# Tuning a nanobody against an MTTase N-terminal domain

The target is the MTTase N-terminal domain of tRNA-2-methylthio-N(6)-dimethylallyladenosine synthase from Citrifermentans bemidjiense.

Target sequence: KKLYLETFGCQMNVSDSEKIVTLMKGMGYQQTQDPVDADLVLLNTCSIRATAEQRVYGHLGKFKSIKKTKPGLIIGVGGCVAQQEGEKLLKKAPFVNLVFGTHNLHLLQGMVAAAEE

Starting nanobody: ELQLVESGGGLVQAGGSLTVSCAASGRTFSDYAVGWSRQAPGKERELVAVIGRRGSTYYADTVKGRFTISRDNAKNTLYLQMNSLKPEDTAMYYCAAIGAKRRPLVYWGQGTQVTVSG

Predicted structure:
Amino acid sequence: KKLYLETFGCQMNVSDSEKIVTLMKGMGYQQTQDPVDADLVLLNTCSIRATAEQRVYGHLGKFKSIKKTKPGLIIGVGGCVAQQEGEKLLKKAPFVNLVFGTHNLHLLQGMVAAAEE
Amino acid sequence: ELQLVESGGGLVQAGGSLTVSCAASGRTFSDYAVGWSRQAPGKERELVAVIGRRGSTYYADTVKGRFTISRDNAKNTLYLQMNSLKPEDTAMYYCAAIGAKRRPLVYWGQGTQVTVSG
């Protein structure tokens, strides 16, 4: 299984991204640098400005396109934005399968397992 | 809003067994993957087990083979059967509901304390 992980923003997001990689390695995911090759794509973002938010939705649009040819693709968004703006994000991007934040990062393995079902 | 209340915690001897329960109200569990986390004093909260909407299960390595998660959607109740308990299982146990699709948010209960002595 392959994980594509994109990290934007603050140093706290970098630390969370390292935890994410470790957690998903425990589920048999190895990182890939190509989202087309992935079974799981995760954005870990802290969107403070409008230009950063546009980048997030741009990346989500790319993942949506990949999901059309790979329907089993699991798409997740996390970080500061997801914690504060999760419902708003899901209204704009309903194809997103999971949303995680700093308070529930420990549940990520369970979230992915549930999404694989 | 989905509300979660844990119960069944207590003091138990090492090697013993205990079942904790989580009752949901306000909404049904059927739309959620549900699970248990725990937090021991001075440690970070960790995942214990999750059961999906269709019954698939995931267990942390530290509890696999000793703990069993189950759900009863008719009673809106989640269970965790804990066997062969060890002192390191001592923690506050939290119920969590994980939304899917339109509502992939996490809801938490207040926790129930499990203490394993000996």

The site centres on a target helix carrying His106, Leu107, Gln109, Gly110, Met111 and Ala113. The nanobody's CDR2 reaches target Glu117, while CDR3 extends to target Glu87 and Leu90. Numbering is sequential along each chain, and residues belong to the nanobody unless marked as the target's.

All structures and binding outcomes here are computed, and none is measured. Each candidate is made from, and compared with, the incumbent, meaning the best design so far.

## 1. Lys101 to Arg

Lys101 in CDR3 only grazes target Val96. The sequence containing Arg is predicted to bind about as tightly, so the incumbent stays. Arg keeps both the positive charge and the marginal contact.

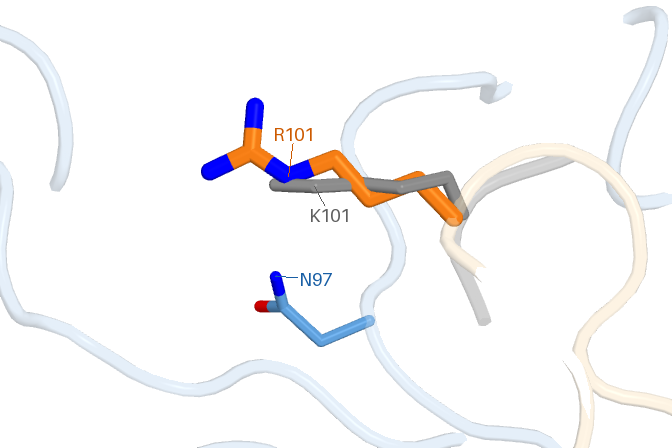
Lys101 to Arg near target Asn97, with the old side chain gray, the new one orange and target residues blue. Dashes in these pictures mark polar contacts in a single prediction; the description keeps to bonds found in a majority of the models.

## 2. Gly52 to Leu

Gly52 in CDR2 hardly reaches target Glu117. In the Leu variant, predicted recognition is slightly better, and it becomes the incumbent. Leu lies against target Ala113, Ala114 and Glu117, and Arg53 gains a salt bridge to that glutamate. These gains probably just outweigh the hydrogen bonds lost by Gly55 and Ser56.

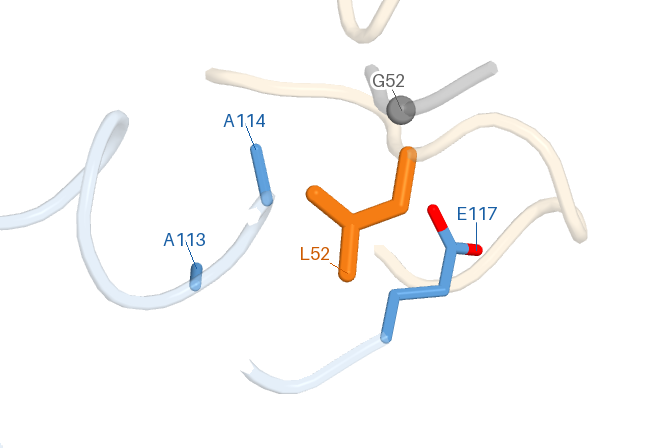
Gly52 to Leu beside target Ala113, Ala114 and Glu117.

## 3. Tyr58 to Trp, Lys101 to Arg, Val106 to Ala

Tyr58 in CDR2 hydrogen-bonds to target Gln109. In CDR3, Lys101 has no stable partner and Val106 touches target Leu107. With these mutations included, the binder is expected to outbind the incumbent, and all three carry forward.

Trp58 only brushes target Gln109, Arg101 stays free, and Ala106 meets target Met111. Leu47, Ala96 and Trp108 gain contacts too, suggesting a closer overall fit, though no single mutation can take the credit.

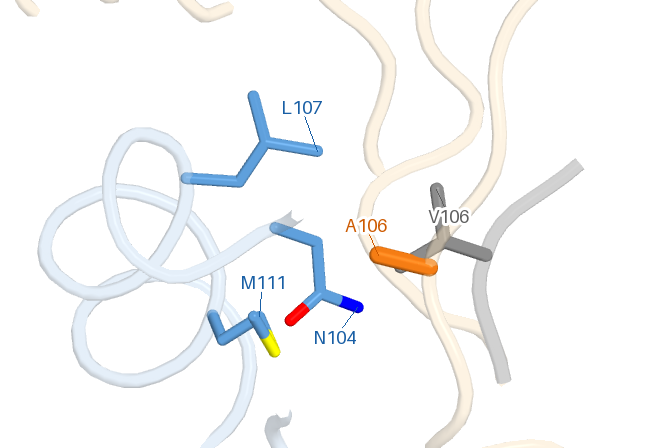
Val106 to Ala with target Asn104, Leu107 and Met111.

## 4. Ala33 to Ile, Val50 to Tyr, Ile98 to Phe

Ala33 (CDR1) and Val50 (CDR2) skim target Ala114 and Gly110 respectively, while Ile98 (CDR3) covers target Leu107, Gly110 and Met111. The predicted effect on binding is negative, and the set is dropped.

All three larger side chains contact the helix, but Leu52 loses target Ala113 and Leu47 trades target Gln109 for Leu107. The combined bulk may disturb the existing fit.

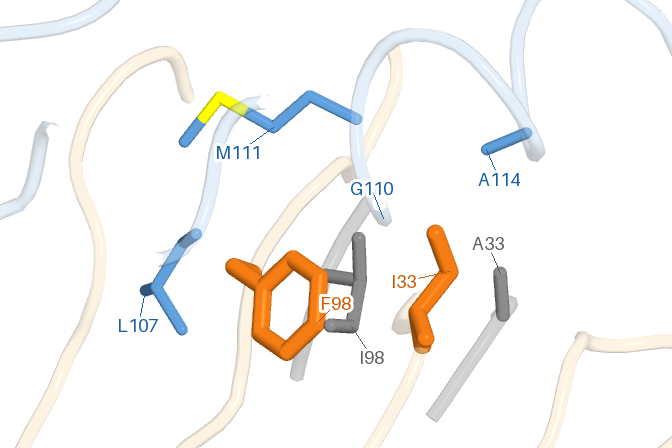
Ile98 to Phe and Ala33 to Ile with target Leu107, Gly110, Met111 and Ala114.

## 5. Leu105 to Lys

Leu105 in CDR3 rests on target Val99. Swapping in Lys leaves a weaker predicted binder, so the incumbent holds. Lys scarcely reaches target Glu87, and Arg53 loses its bonds to target Glu117. A hydrophobic contact seems to be surrendered without a salt bridge in return.

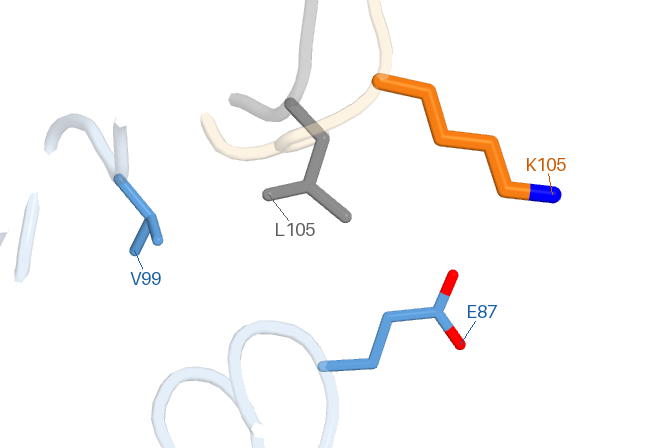
Leu105 to Lys with target Glu87 and Val99.

## 6. Leu52 to Trp, Ile98 to Leu, Leu105 to Phe

Leu52 and Ile98 sit along the central helix, and Leu105 touches target Val99. The sequence containing these mutations is modelled as binding far more loosely and is discarded.

Phe105 adds contacts with target Gly86, Glu87 and Leu90, but Trp52 loses target Ala114, Leu98 loses target Met111, and Arg54 leaves target Glu117. Fit along the helix may matter more than the added surface.

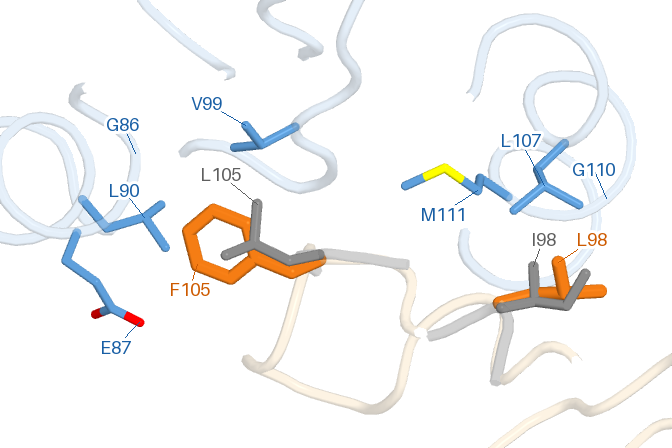
Leu105 to Phe and Ile98 to Leu with target residues including Glu87, Val99, Leu107 and Met111.

## 7. Arg53 to Pro

Arg53 in CDR2 holds target Glu117 through a salt bridge and a backbone hydrogen bond. Predicted recognition is poorer in the Pro variant, which is not kept. Both Pro53 and Arg54 are out of contact with the glutamate, plausibly because proline has neither a positive charge nor a backbone NH.

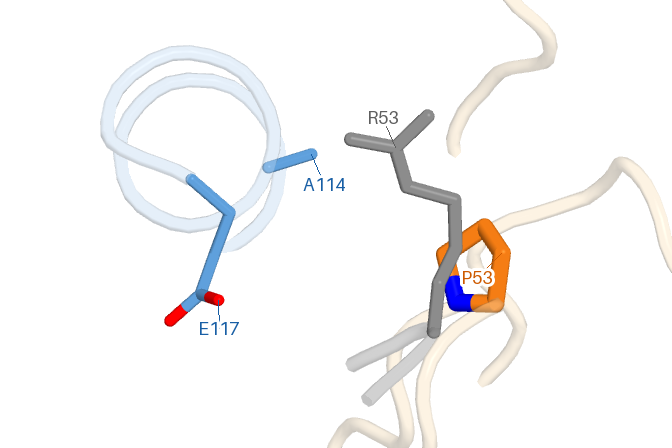
Arg53 to Pro near target Ala114 and Glu117.

## 8. Arg54 to Val

Arg54 lies against target Glu117 and hydrogen-bonds to it through the backbone. With Val here, the binder is expected to underperform the incumbent, which stays. Val still touches the glutamate, but the hydrogen bond goes, as do Arg53's bonds. Its branching near the backbone may reshape the loop.

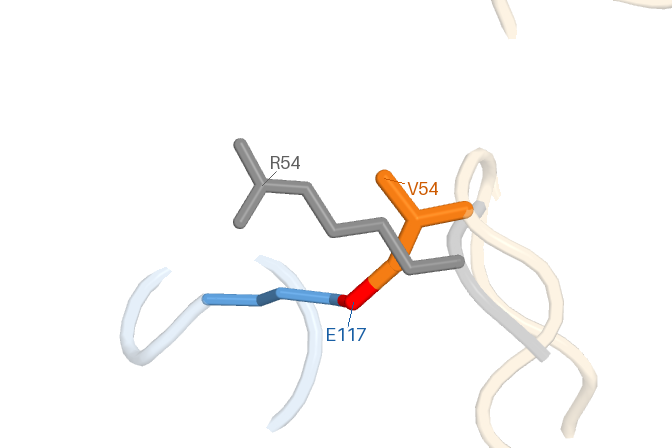
Arg54 to Val beside target Glu117.

## 9. Arg53 to Asn

This mutation replaces the salt-bridge partner of target Glu117 with a shorter, neutral residue. The computed effect is strongly negative, and it is dropped. Asn finds no lasting partner, Arg54 disengages, and Leu52 loses target Ala113. Since Asn retains a backbone NH, lost charge and reach are the likelier explanation shared with proline.

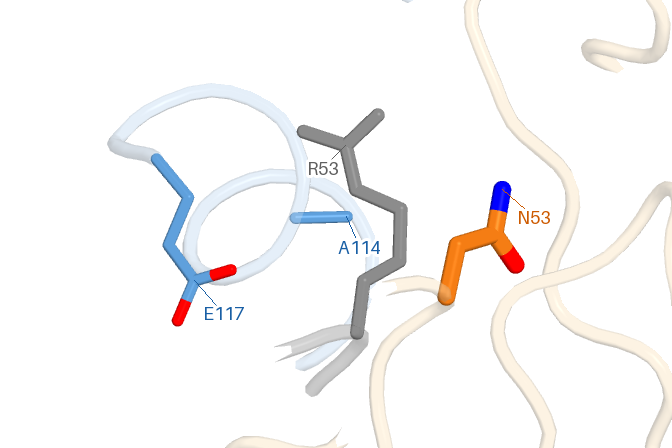
Arg53 to Asn near target Ala114 and Glu117.

## 10. Pro104 to Leu

Pro104 in CDR3 nestles against target Leu90, Asn97 and Leu98. Swapping in Leu is predicted to weaken binding, so the incumbent remains. Leu merely grazes target Glu87, and Ala106 loses target Met111. The proline ring may help hold this loop arrangement.

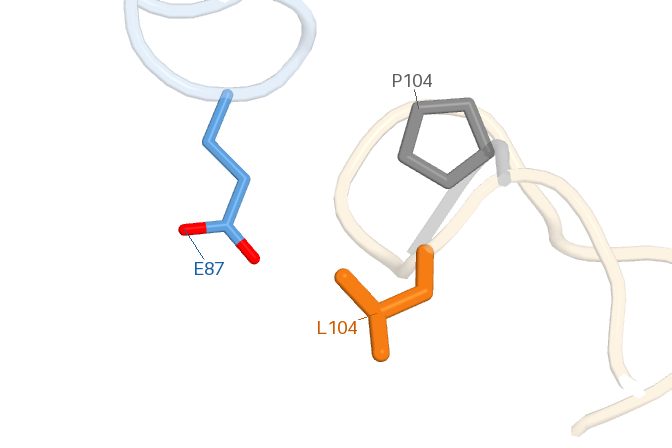
Pro104 to Leu near target Glu87, with the old binder laid onto the new pose.

## 11. Gly99 to Pro, Pro104 to Leu, Leu105 to Lys

Gly99 in CDR3 has no regular partner, Pro104 touches target Leu90, Asn97 and Leu98, and Leu105 touches target Val99. The sequence containing all three mutations is predicted to bind more tightly and becomes the incumbent.

The pose shifts. Pro99 meets target Leu107 and Met111, Leu104 covers target Gly86, Glu87 and Leu90, and Lys105 is free. Arg53 and Arg54 lose their bonds to target Glu117. Leu104 and Lys105 each hurt alone, so Pro99 may set up a loop shape that suits them, although it is never tested separately.

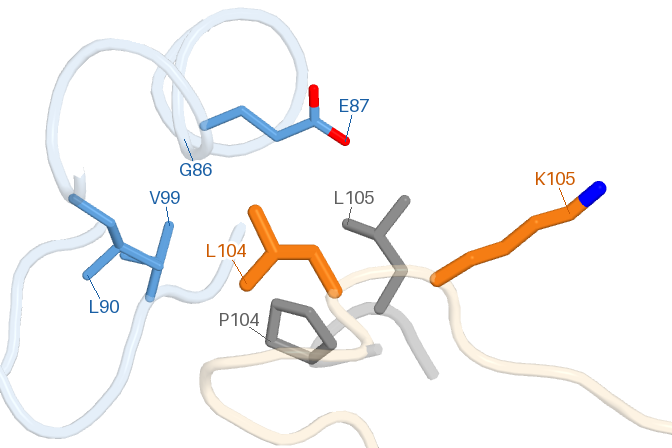
Pro104 to Leu and Leu105 to Lys with target Gly86, Glu87, Leu90 and Val99, the old binder laid onto the new pose.

## 12. Arg103 to His

Arg103 in CDR3 starts out paired with target Glu87 but by now has no stable contact. In the His variant, modelled recognition is intact, and the incumbent stays. His is also unengaged, which probably explains the tolerance.

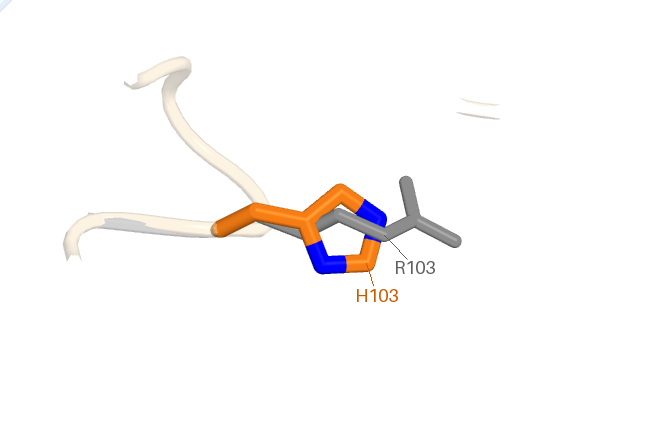
Arg103 to His, with no target residue close enough to draw.

## 13. Ala96 to Trp, Ala97 to Met, Ile98 to Ser

Both CDR3 alanines brush target Leu107, and Ile98 contacts target Gly110 and Met111. With these mutations, the binder is expected to fall far behind the incumbent, and none is kept.

Trp96 reaches target Leu107, but Leu47 and Pro99 lose it, and neither Met97 nor Ser98 engages. Removing isoleucine from a hydrophobic patch is one likely cause, and crowding by tryptophan is another.

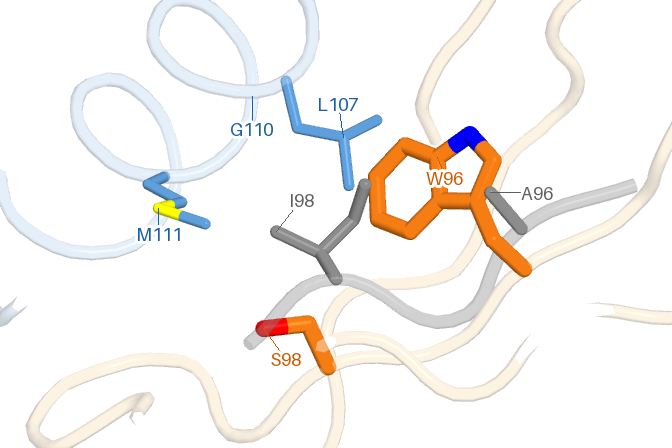
Ile98 to Ser and Ala96 to Trp with target Leu107, Gly110 and Met111.

## 14. Arg101 to Pro

Arg101 now hydrogen-bonds to the backbone of target Pro94. The predicted effect of Pro is neutral, so Arg stays. Pro lies against target Leu90 and Asn97, which may compensate for the missing bond.

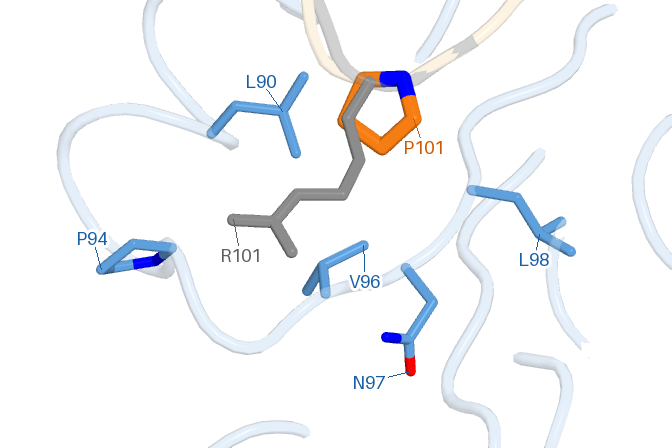
Arg101 to Pro with target Leu90, Pro94, Val96, Asn97 and Leu98.

## 15. Arg54 to Lys, Trp58 to His, Arg101 to Ile

Arg54 touches target Glu117, Trp58 spans target Met27 and Gln109, and Arg101 bonds to target Pro94. Swapping in this trio gives a weaker predicted binder, which is set aside.

Lys54 adds a backbone hydrogen bond to the glutamate, His58 moves to target Ala113, and Ile101 meets target Asn97. Leu47, Pro99 and Trp108 all lose target Leu107, a plausible cost that cannot be pinned on one mutation.

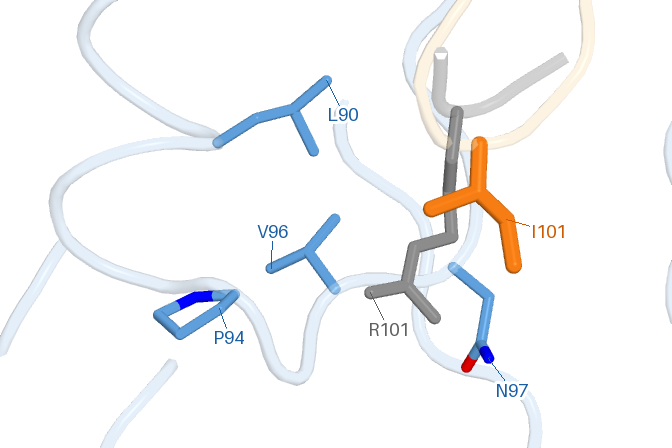
Arg101 to Ile with target Leu90, Pro94, Val96 and Asn97.

## 16. Ala100 to Ser

Ala100 in CDR3 makes no consistent target contact. The sequence containing Ser is predicted to bind slightly more tightly and becomes the incumbent. Ser has no partner either, so the contacts do not explain the gain.

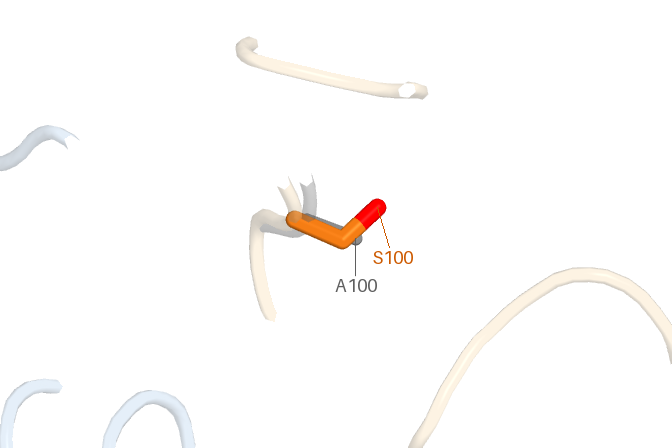
Ala100 to Ser, with no target residue close enough to draw.

## What this target wants

Candidate 16 is the best overall, with a confidently modelled interface and far better predicted binding than the start. Its new residues are Leu52, Trp58, Pro99, Ser100, Arg101, Leu104, Lys105 and Ala106.

Final sequence: ELQLVESGGGLVQAGGSLTVSCAASGRTFSDYAVGWSRQAPGKERELVAVILRRGSTWYADTVKGRFTISRDNAKNTLYLQMNSLKPEDTAMYYCAAIPSRRRLKAYWGQGTQVTVSG

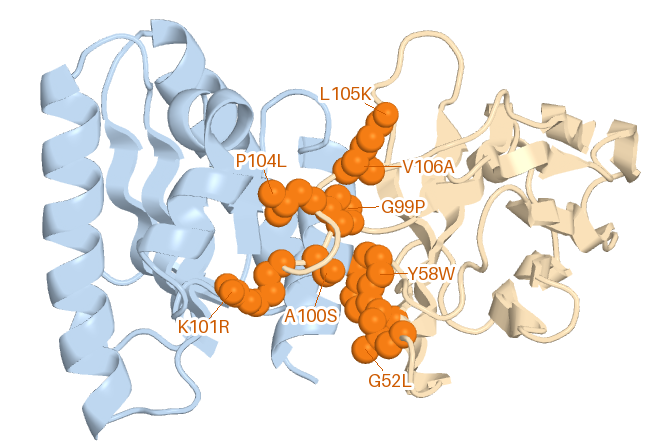
The final complex, with the target pale blue, the binder pale orange and the changed side chains as orange spheres.

The predictions favor moderately sized hydrophobic side chains along the central helix: Ile98 and Pro99 over target Leu107 and Met111, and Leu52 over target Ala113 and Ala114. Framework Arg45, Leu47 and Trp108 together cover target His106, Leu107 and Gln109, while aromatic Trp58 reaches target Met27. Leu104 suits the patch around target Leu90, but is favored only alongside Pro99 and Lys105.

Charged residues line the edges of the final model. Glu44 pairs with target Lys19, Arg54 lies against target Glu117, and Arg101 bonds to the target's backbone, although proline does about as well there.

The predictions disfavor neutral replacements for Arg53 or Arg54, at least in the earlier pose. They also disfavor combinations that replace Ile98 while adding bulk along the helix, or that uncover target Leu107.